The starting design is an antibody Fv modelled against a PTS EIIA type-4 domain-containing protein from Holdemania. Its CDR-H3 rests on a target helix, while its light chain reaches across to a neighbouring helix and loop.

Target sequence: MRYLIAGHGDYAQGVLNTLKFFKDDLNNVDLLPYNNDFEQQLQAYLDRRDPAEPLCVVTDLVGGSVNLEAMRQLQTRDFYLISGANISLLLEMLFSEVSDGAQIEEIVNAAKDQMVYVNAMMGARSE

Starting design: VH: QVQLQQSGGGLVQPGGSMKIFCAASGFKFKIYVIDWVRQSPEKGLEWVAEIKIAINGGETYYAESVKGRFTITRDDSKSRMSLQMNSLRAEDTGIYYCSGGLDFLEYWGQGTTVTVSS VL: DIQLTQTPLSLPVSLGDQASISCRSSQSLVDSDGSNMLHWYLQKPGQSPKLLIYKASVRESGVPDRFSGSGSGTDFTLKISSVEAEDLGVYFCSQNYGLTTFGGGTKLEIK

Predicted starting complex, target first:
């Protein structure tokens, strides 16, 4: 599985830098930060990639400009698309041999449980 | 492929009512913003109404020229939408297109003619 | 409402000619992320409009390379490098920075 991390500002680079603390080999991770030519650059990336290598695109915000362009490309192209990923999701994707959308959906659903208001958890524990 | 198939339309007297329809196929209708746009020789292309996706509340918006007279609705389970047009006027005459997209008008139906005349 | 002014209203050409169509907006169409919310459509005779170019310069899938869009802010241009018979029809610009509006159209026709 190849990954393309796309987002506004330093999102893509920041995510990559964080993942490097946990996994040494990230040669299967590409970055595409948002810019004035993003739509053309995404199309060019999708045109040049090896179609035999499965692709998962990761975008910063559901419904943001990056996500909307990726969704537009998904109407005519074959790849997986995730938005709003936390680090737990991306680590599970990278360490697992993901082969289909059902596996991705399971990982996404499990990763939602890693978004917690810790104060509430510690309060329940003290009771 | 994405297709928007329209139905309804025809001749109606001033003050009358009419409902026109748009049916979608080849895509997940529920994630698309849907619009009606009309075309006449006098005004060209004129935006009429928009309905947002149901997940975000399904908000409706209308051009001032039709507000209070027209109602846009969608049924995501059947991949259909409609435009109810009441209190029709001669200036409402034109070809009505349904159009849809993620954030702008990407796909268009074939058009249906509405004629408001005595 | 945001007004879009297209020029020319009619553009007679010979096949193989370059064509250029202008769209001017009454206000800037640049969104908060820098995108130009201006789109180009072609309506062939007896057909509904079809998307050619979105966000000023991005070609829709299946649109030939002879079509290009440019401009930013208030001034936008659609160019056809070498006109073919299938390019004939009416060209519209449209914006969705605010409530959607359309230009008046430019008819591309053979001399």
């Amino acid at each position: 599985m190849r990954y393309l991390i796309a987002g506004h500002g330093d999102y893509a680079q920041g995510v990559l830098n964080t993942l490097k603390f946990f996994k040494d080999d990230l040669n299967n991770v590409d970055l595409l930060p948002y810019n004035n030519d993003f739509e053309q650059q995404l199309q060019a990336y999708l045109d040049r990639r090896d179609p035999a290598e499965p692709l998962c695109v990761v975008t910063d915000l559901v419904g943001g400009s990056v996500n909307l362009e990726a969704m537009r490309q998904l109407q005519t192209r074959d790849f997986y698309l995730i938005s709003g990923a936390n680090i737990s999701l991306l680590l599970e994707m990278l360490f697992s041999e993901v082969s289909d959308g059902a596996q991705i959906e399971e990982i996404v659903n499990a990763a939602k449980d890693q978004m917690v208001y810790v104060n509430a958890m510690m309060g329940a524990r003290s009771e | 492929q994405v297709q928007l198939q329209q139905s309804g339309g025809g001749l109606v007297q001033p003050g009358g009512s009419m409902k026109i329809f748009c049916a979608a196929s080849g895509f997940k209708f529920k994630i698309y913003v849907i619009d009606w746009v009309r075309q006449s020789p006098e005004k060209g292309l004129e935006w009429v109404a928009e309905i947002k996706i149901a997940i975000n509340g399904g908000e409706t918006y209308y051009a001032e020229s039709v507000k209070g007279r027209f109602t846009i609705t969608r049924d995501d389970s059947k991949s259909r939408m409609s435009l109810q047009m009441n209190s029709l006027r001669a200036e409402d005459t034109g070809i009505y297109y349904c159009s849809g997209g993620l954030d702008f008008l990407e796909y268009w139906g074939q058009g249906t003619t509405v004629t408001v005349s005595s | 409402d945001i007004q879009l002014t297209q020029t020319p209203l009619s553009l007679p050409v010979s096949l193989g000619d370059q064509a250029s169509i202008s769209c001017r907006s009454s206000q800037s169409l640049v969104d908060s992320d820098g995108s130009n919310m201006l789109h180009w459509y072609l309506q062939k005779p007896g057909q509904s409009p079809k998307l050619l170019i979105y966000k000023a310069s991005v070609r829709e899938s299946g649109v030939p390379d002879r079509f290009s869009g440019s401009g930013s802010g208030t001034d936008f241009t659609l160019k056809i490098s070498s006109v073919e018979a299938e390019d004939l029809g009416v060209y519209f610009c449209s914006q969705n920075y605010g409530l959607t509006t359309f230009g008046g159209g430019t008819k591309l026709e053979i001399k």

All structures and binding effects here are computed rather than measured, so they may be mistaken. H: and L: mark the antibody's heavy and light chains, target residues have no prefix, and numbering runs sequentially along each chain.

At the outset, H:D103 and H:E106 form salt bridges with R72, while H:L102, H:F104 and L:Y54 pack against it. H:Y32 and H:Y107 hydrogen-bond to Q75, L:D33 and L:S35 do the same with Y34, and L:K55 pairs with E39. Each variant is built on the current lead and compared with it.

## Larger side chains in two loops

What happens with H:L102F and L:G34R together? The variant scores far below the starting design. H:L102, in CDR-H3, lies against M71 and R72, and L:G34, in CDR-L1, only grazes N36. Either larger replacement might crowd the interface, but the variant cannot be placed reliably on the target, leaving the cause open.

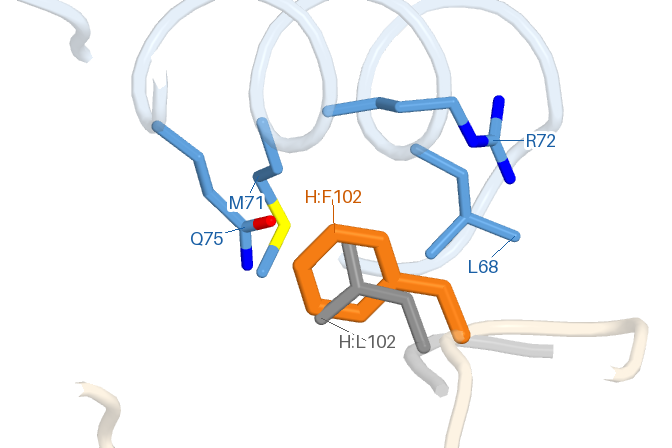
H:L102F beside L68, M71, R72 and Q75, with the old side chain in gray, the new one in orange and target residues in blue. Here and below, any dashes link polar atoms that lie close in one sampled model; the text follows the consensus of the predictions, so the two can differ.

## A framework hydroxyl

How does L:Y54F fare? It is predicted to be strongly deleterious. The framework tyrosine packs against E69 and R72 and hydrogen-bonds to Q43 and E69. With phenylalanine, no dependable binding arrangement emerges. Only the hydroxyl is removed, which suggests that its hydrogen bonding matters greatly.

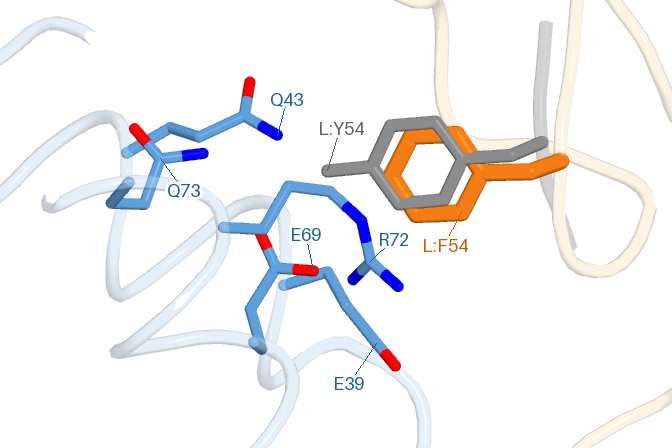
L:Y54F near Q43, E69 and R72.

## Arginine in CDR-L2

What does L:S57R do? It outperforms the starting design in silico and becomes the current lead. Serine just brushes Q40, whereas arginine lies along N36, hydrogen-bonds to its backbone and forms a salt bridge with D37. A long, positive side chain seems well suited to reaching this acidic spot on the loop.

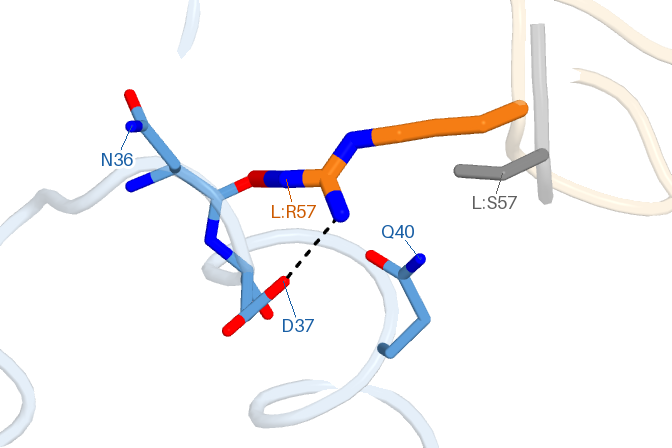
L:S57R with N36, D37 and Q40.

## One methylene off, one on

What comes of pairing H:I31V with L:D33E? The pair is expected to help, and both substitutions are carried forward. In CDR-H1, the isoleucine's faint touch on M71 gives way to no lasting contact here. In CDR-L1, glutamate keeps aspartate's packing on Y34 and hydrogen bond to S65, adds a hydrogen bond to H8, and bonds to Y34 through its own backbone. The extra reach is a plausible explanation, though neither change is tested alone.

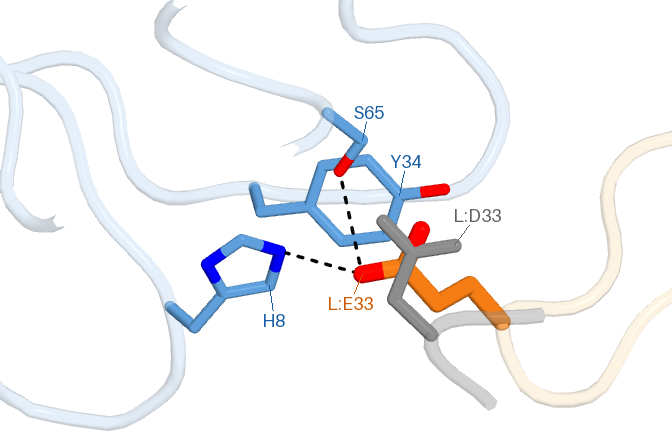
L:D33E among H8, Y34 and S65.

## Lysine in CDR-L1

How do H:I34V and L:S35K affect the design? They are predicted to be neutral, so the current lead stays. H:34 makes no sustained target contact in either form. At L:35, serine's hydrogen bond to Y34 is replaced by lysine packing on that ring, bonding to the backbone of N35 and N36, and forming a salt bridge with E39. L:E33 also trades its backbone bond to Y34 for a side-chain one. The richer contacts do not explain the flat result.

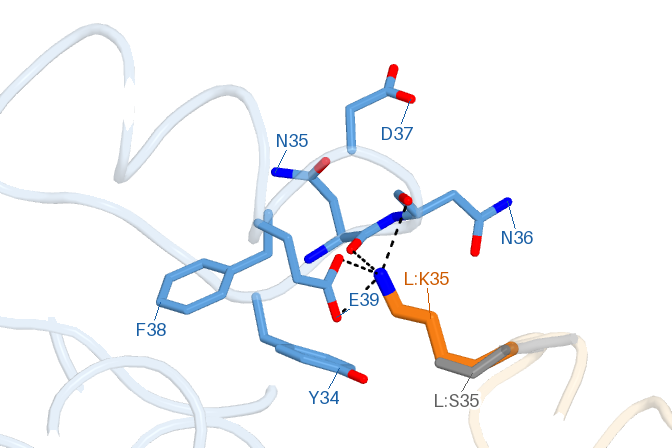
L:S35K beside Y34, N35, N36 and E39.

## The same lysine with another partner

And if L:S35K comes with L:E60A? This variant scores above the current lead and replaces it. The lysine makes the same contacts as before, and L:E33 shifts in the same way. L:60, in CDR-L2, has no regular target contact as either residue, but neighbouring L:R59 gains a backbone hydrogen bond to Q43. Removing the glutamate may help indirectly, or H:I34V may have masked a benefit from lysine earlier.

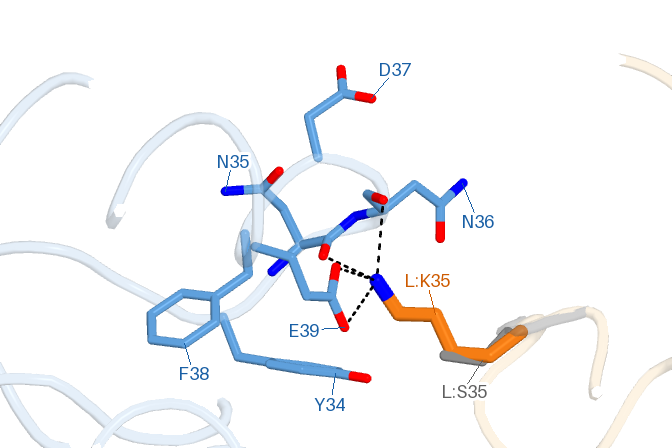
L:S35K with Y34, N35, N36 and E39.

## Leucine in CDR-H3, arginine in CDR-L1

What is the effect of H:E106L with L:K35R? It is expected to hurt badly. H:E106 packs against R72 and balances its charge, while leucine loses touch with the target. At L:35, arginine keeps the E39 salt bridge and N35 backbone bond, loses the N36 backbone bond, and adds packing and a hydrogen bond to Y34. With so much retained there, the lost pairing with R72 looks the likelier cause.

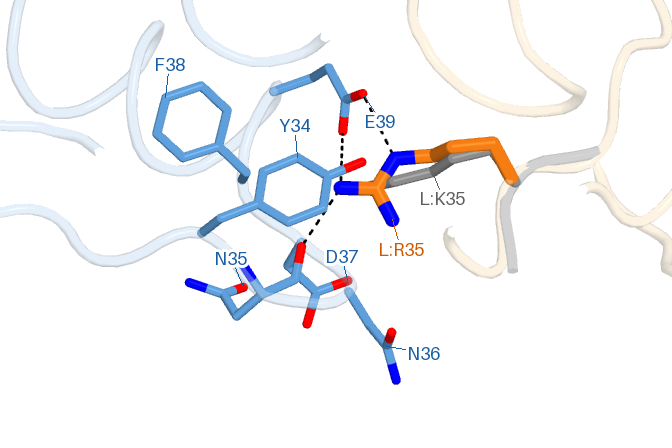
L:K35R against Y34, N35, N36 and E39.

## Changes in CDR-H2 and CDR-H3

Where do H:I55K and H:Y107S leave the design? The combination is predicted to be beneficial and becomes the current lead. H:55 goes from no stable contact to a glancing one with V62. H:Y107 packs on and hydrogen-bonds to Q75, and serine gives up both interactions. The contacts do not account for the gain, but the tyrosine appears dispensable in this setting.

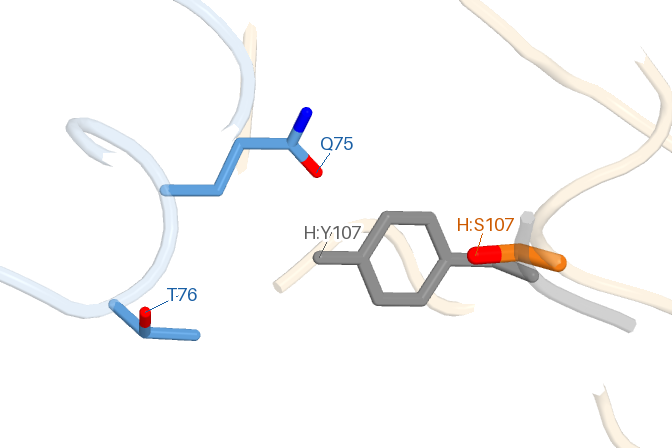
H:Y107S near Q75 and T76.

## Starting residues in CDR-L2

What if L:R57S and L:A60E restore the original residues? The variant underperforms in silico. Serine hydrogen-bonds to Q40 but gives up arginine's links to D37 and the N36 backbone. L:60 still stays clear of the target, and H:E106 picks up a hydrogen bond to Q75. The result fits the earlier gain from L:S57R alone, although the restored glutamate may contribute.

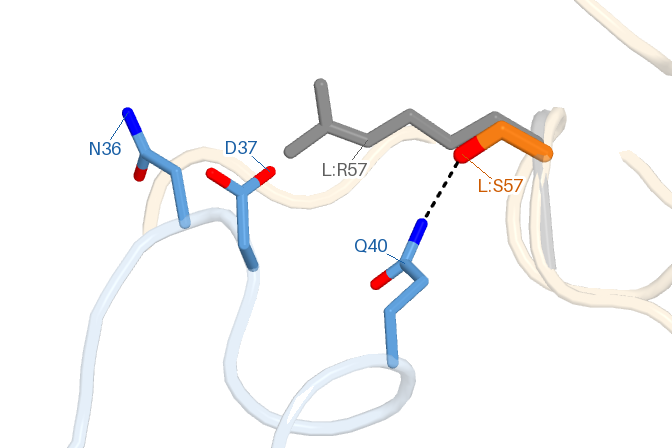
L:R57S with N36, D37 and Q40.

## A charge reversal and a phenylalanine

How does H:E106K combine with L:Y54F? The pair scores far below the current lead and yields no trustworthy model of the complex. Lysine puts a positive charge where glutamate paired with R72, and phenylalanine cannot supply tyrosine's hydrogen bond to E69. Repulsion is plausible, but L:Y54F already caused a large drop alone, so the lysine's share is unknown.

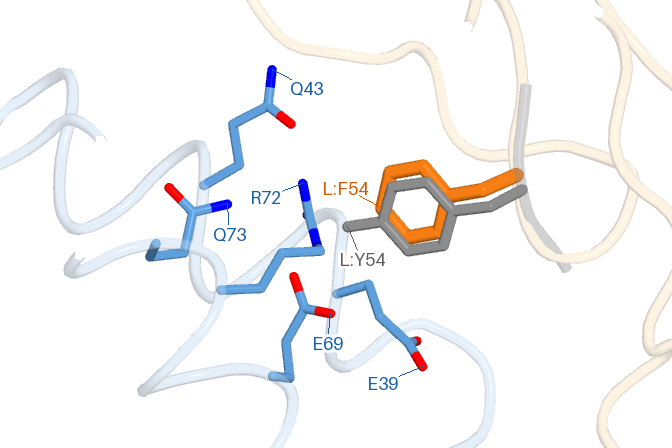
L:Y54F beside E69 and R72.

## Proline and tryptophan

What follows from H:F27P plus L:Y54W? They are predicted to be highly deleterious. Proline loses the CDR-H1 phenylalanine's packing on Q75 and may reshape the loop. Tryptophan packs against E39, E69 and R72 but lacks the hydrogen bond to E69, and L:R59 loses its bond to Q43. As with phenylalanine, an aromatic ring alone seems insufficient at L:54, though the proline could also be responsible.

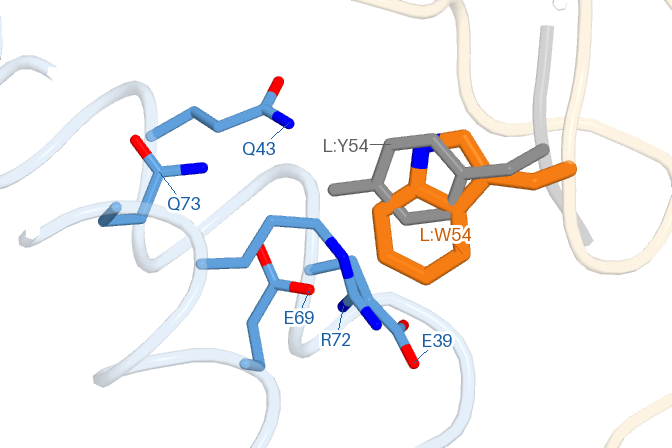
L:Y54W among E39, E69 and R72.

## Similar chemistry, longer reach

How do H:D103E and L:V58L compare with the current lead? They score below it. Glutamate preserves aspartate's packing on L68 and salt bridge with R72, while leucine, in CDR-L2, extends valine's packing on E39 to Q40. Elsewhere, L:Y54 gains a hydrogen bond to Q43 and L:R57 to Q40, but H:F27 and H:Y32 stop packing on Q75, and H:L102 on L68. The longer side chains may nudge the heavy chain out of its fit.

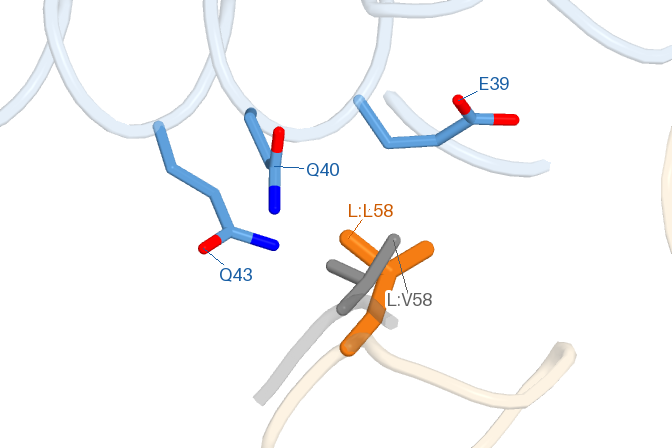
L:V58L next to E39, Q40 and Q43.

## An amide and an amine

What about H:E106Q with L:V58K? This variant underperforms by a wide margin in silico, and its placement on the target is uncertain. Glutamine keeps roughly glutamate's shape without the charge that pairs with R72. Lysine replaces the compact valine resting on E39, in an already positive loop. Every replacement of H:E106 accompanies a large drop, suggesting that its charge matters, although it is never changed alone.

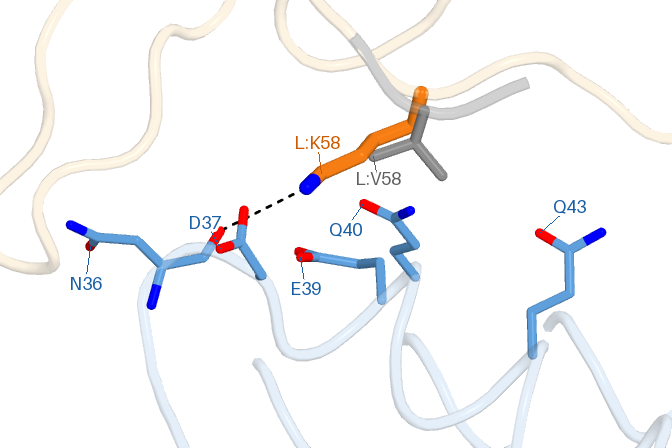
L:V58K near D37, E39 and Q40.

## Lysine in CDR-H1

What does H:Y32K do on its own? It is expected to hurt, so the current lead stands. Tyrosine both packs against Q75 and hydrogen-bonds to it, whereas lysine makes no persistent contact. Neighbouring H:V31, which rests on M71 in the current lead, loses that contact too. The rigid ring probably holds this edge of the interface better than a flexible, charged chain.

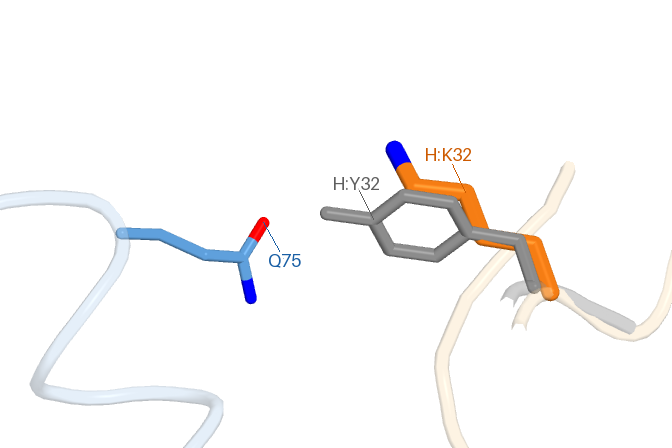
H:Y32K beside Q75.

## What this target wants

The best design overall carries H:I31V, H:I55K, H:Y107S, L:D33E, L:S35K, L:S57R and L:E60A. It scores far above the starting design, with a confidently predicted interface.

Final design: VH: QVQLQQSGGGLVQPGGSMKIFCAASGFKFKVYVIDWVRQSPEKGLEWVAEIKIAKNGGETYYAESVKGRFTITRDDSKSRMSLQMNSLRAEDTGIYYCSGGLDFLESWGQGTTVTVSS VL: DIQLTQTPLSLPVSLGDQASISCRSSQSLVDSEGKNMLHWYLQKPGQSPKLLIYKARVRASGVPDRFSGSGSGTDFTLKISSVEAEDLGVYFCSQNYGLTTFGGGTKLEIK

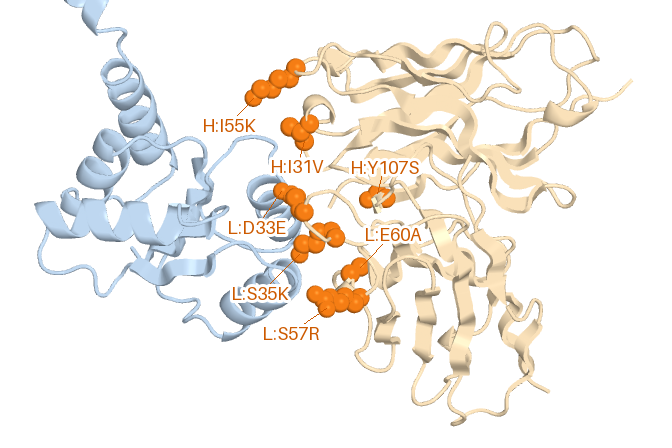
The whole final complex, with the target in pale blue, the binder in pale orange and side chains that differ from the start as orange spheres.

Around R72, the predictions favor acidic side chains at H:103 and H:106, with H:L102 and H:F104 providing hydrophobic packing. They favor tyrosine at L:54, whose ring lies against R72 while its hydroxyl bonds to E69, and tyrosine at H:32, joined by H:F27, against Q75.

Across the loop and helix from Y34 to E39, they favor long, positive side chains: most clearly L:R57 for D37, with L:K35 and L:K55 meeting E39. The preferred design also uses L:E33 to reach H8, Y34 and S65.

The predictions argue against removing the L:Y54 hydroxyl or swapping H:Y32 for lysine. With less certainty, because these changes come in pairs, they also disfavor losing the charge at H:106, putting proline at H:27, and enlarging H:L102, H:D103, L:G34 or L:V58.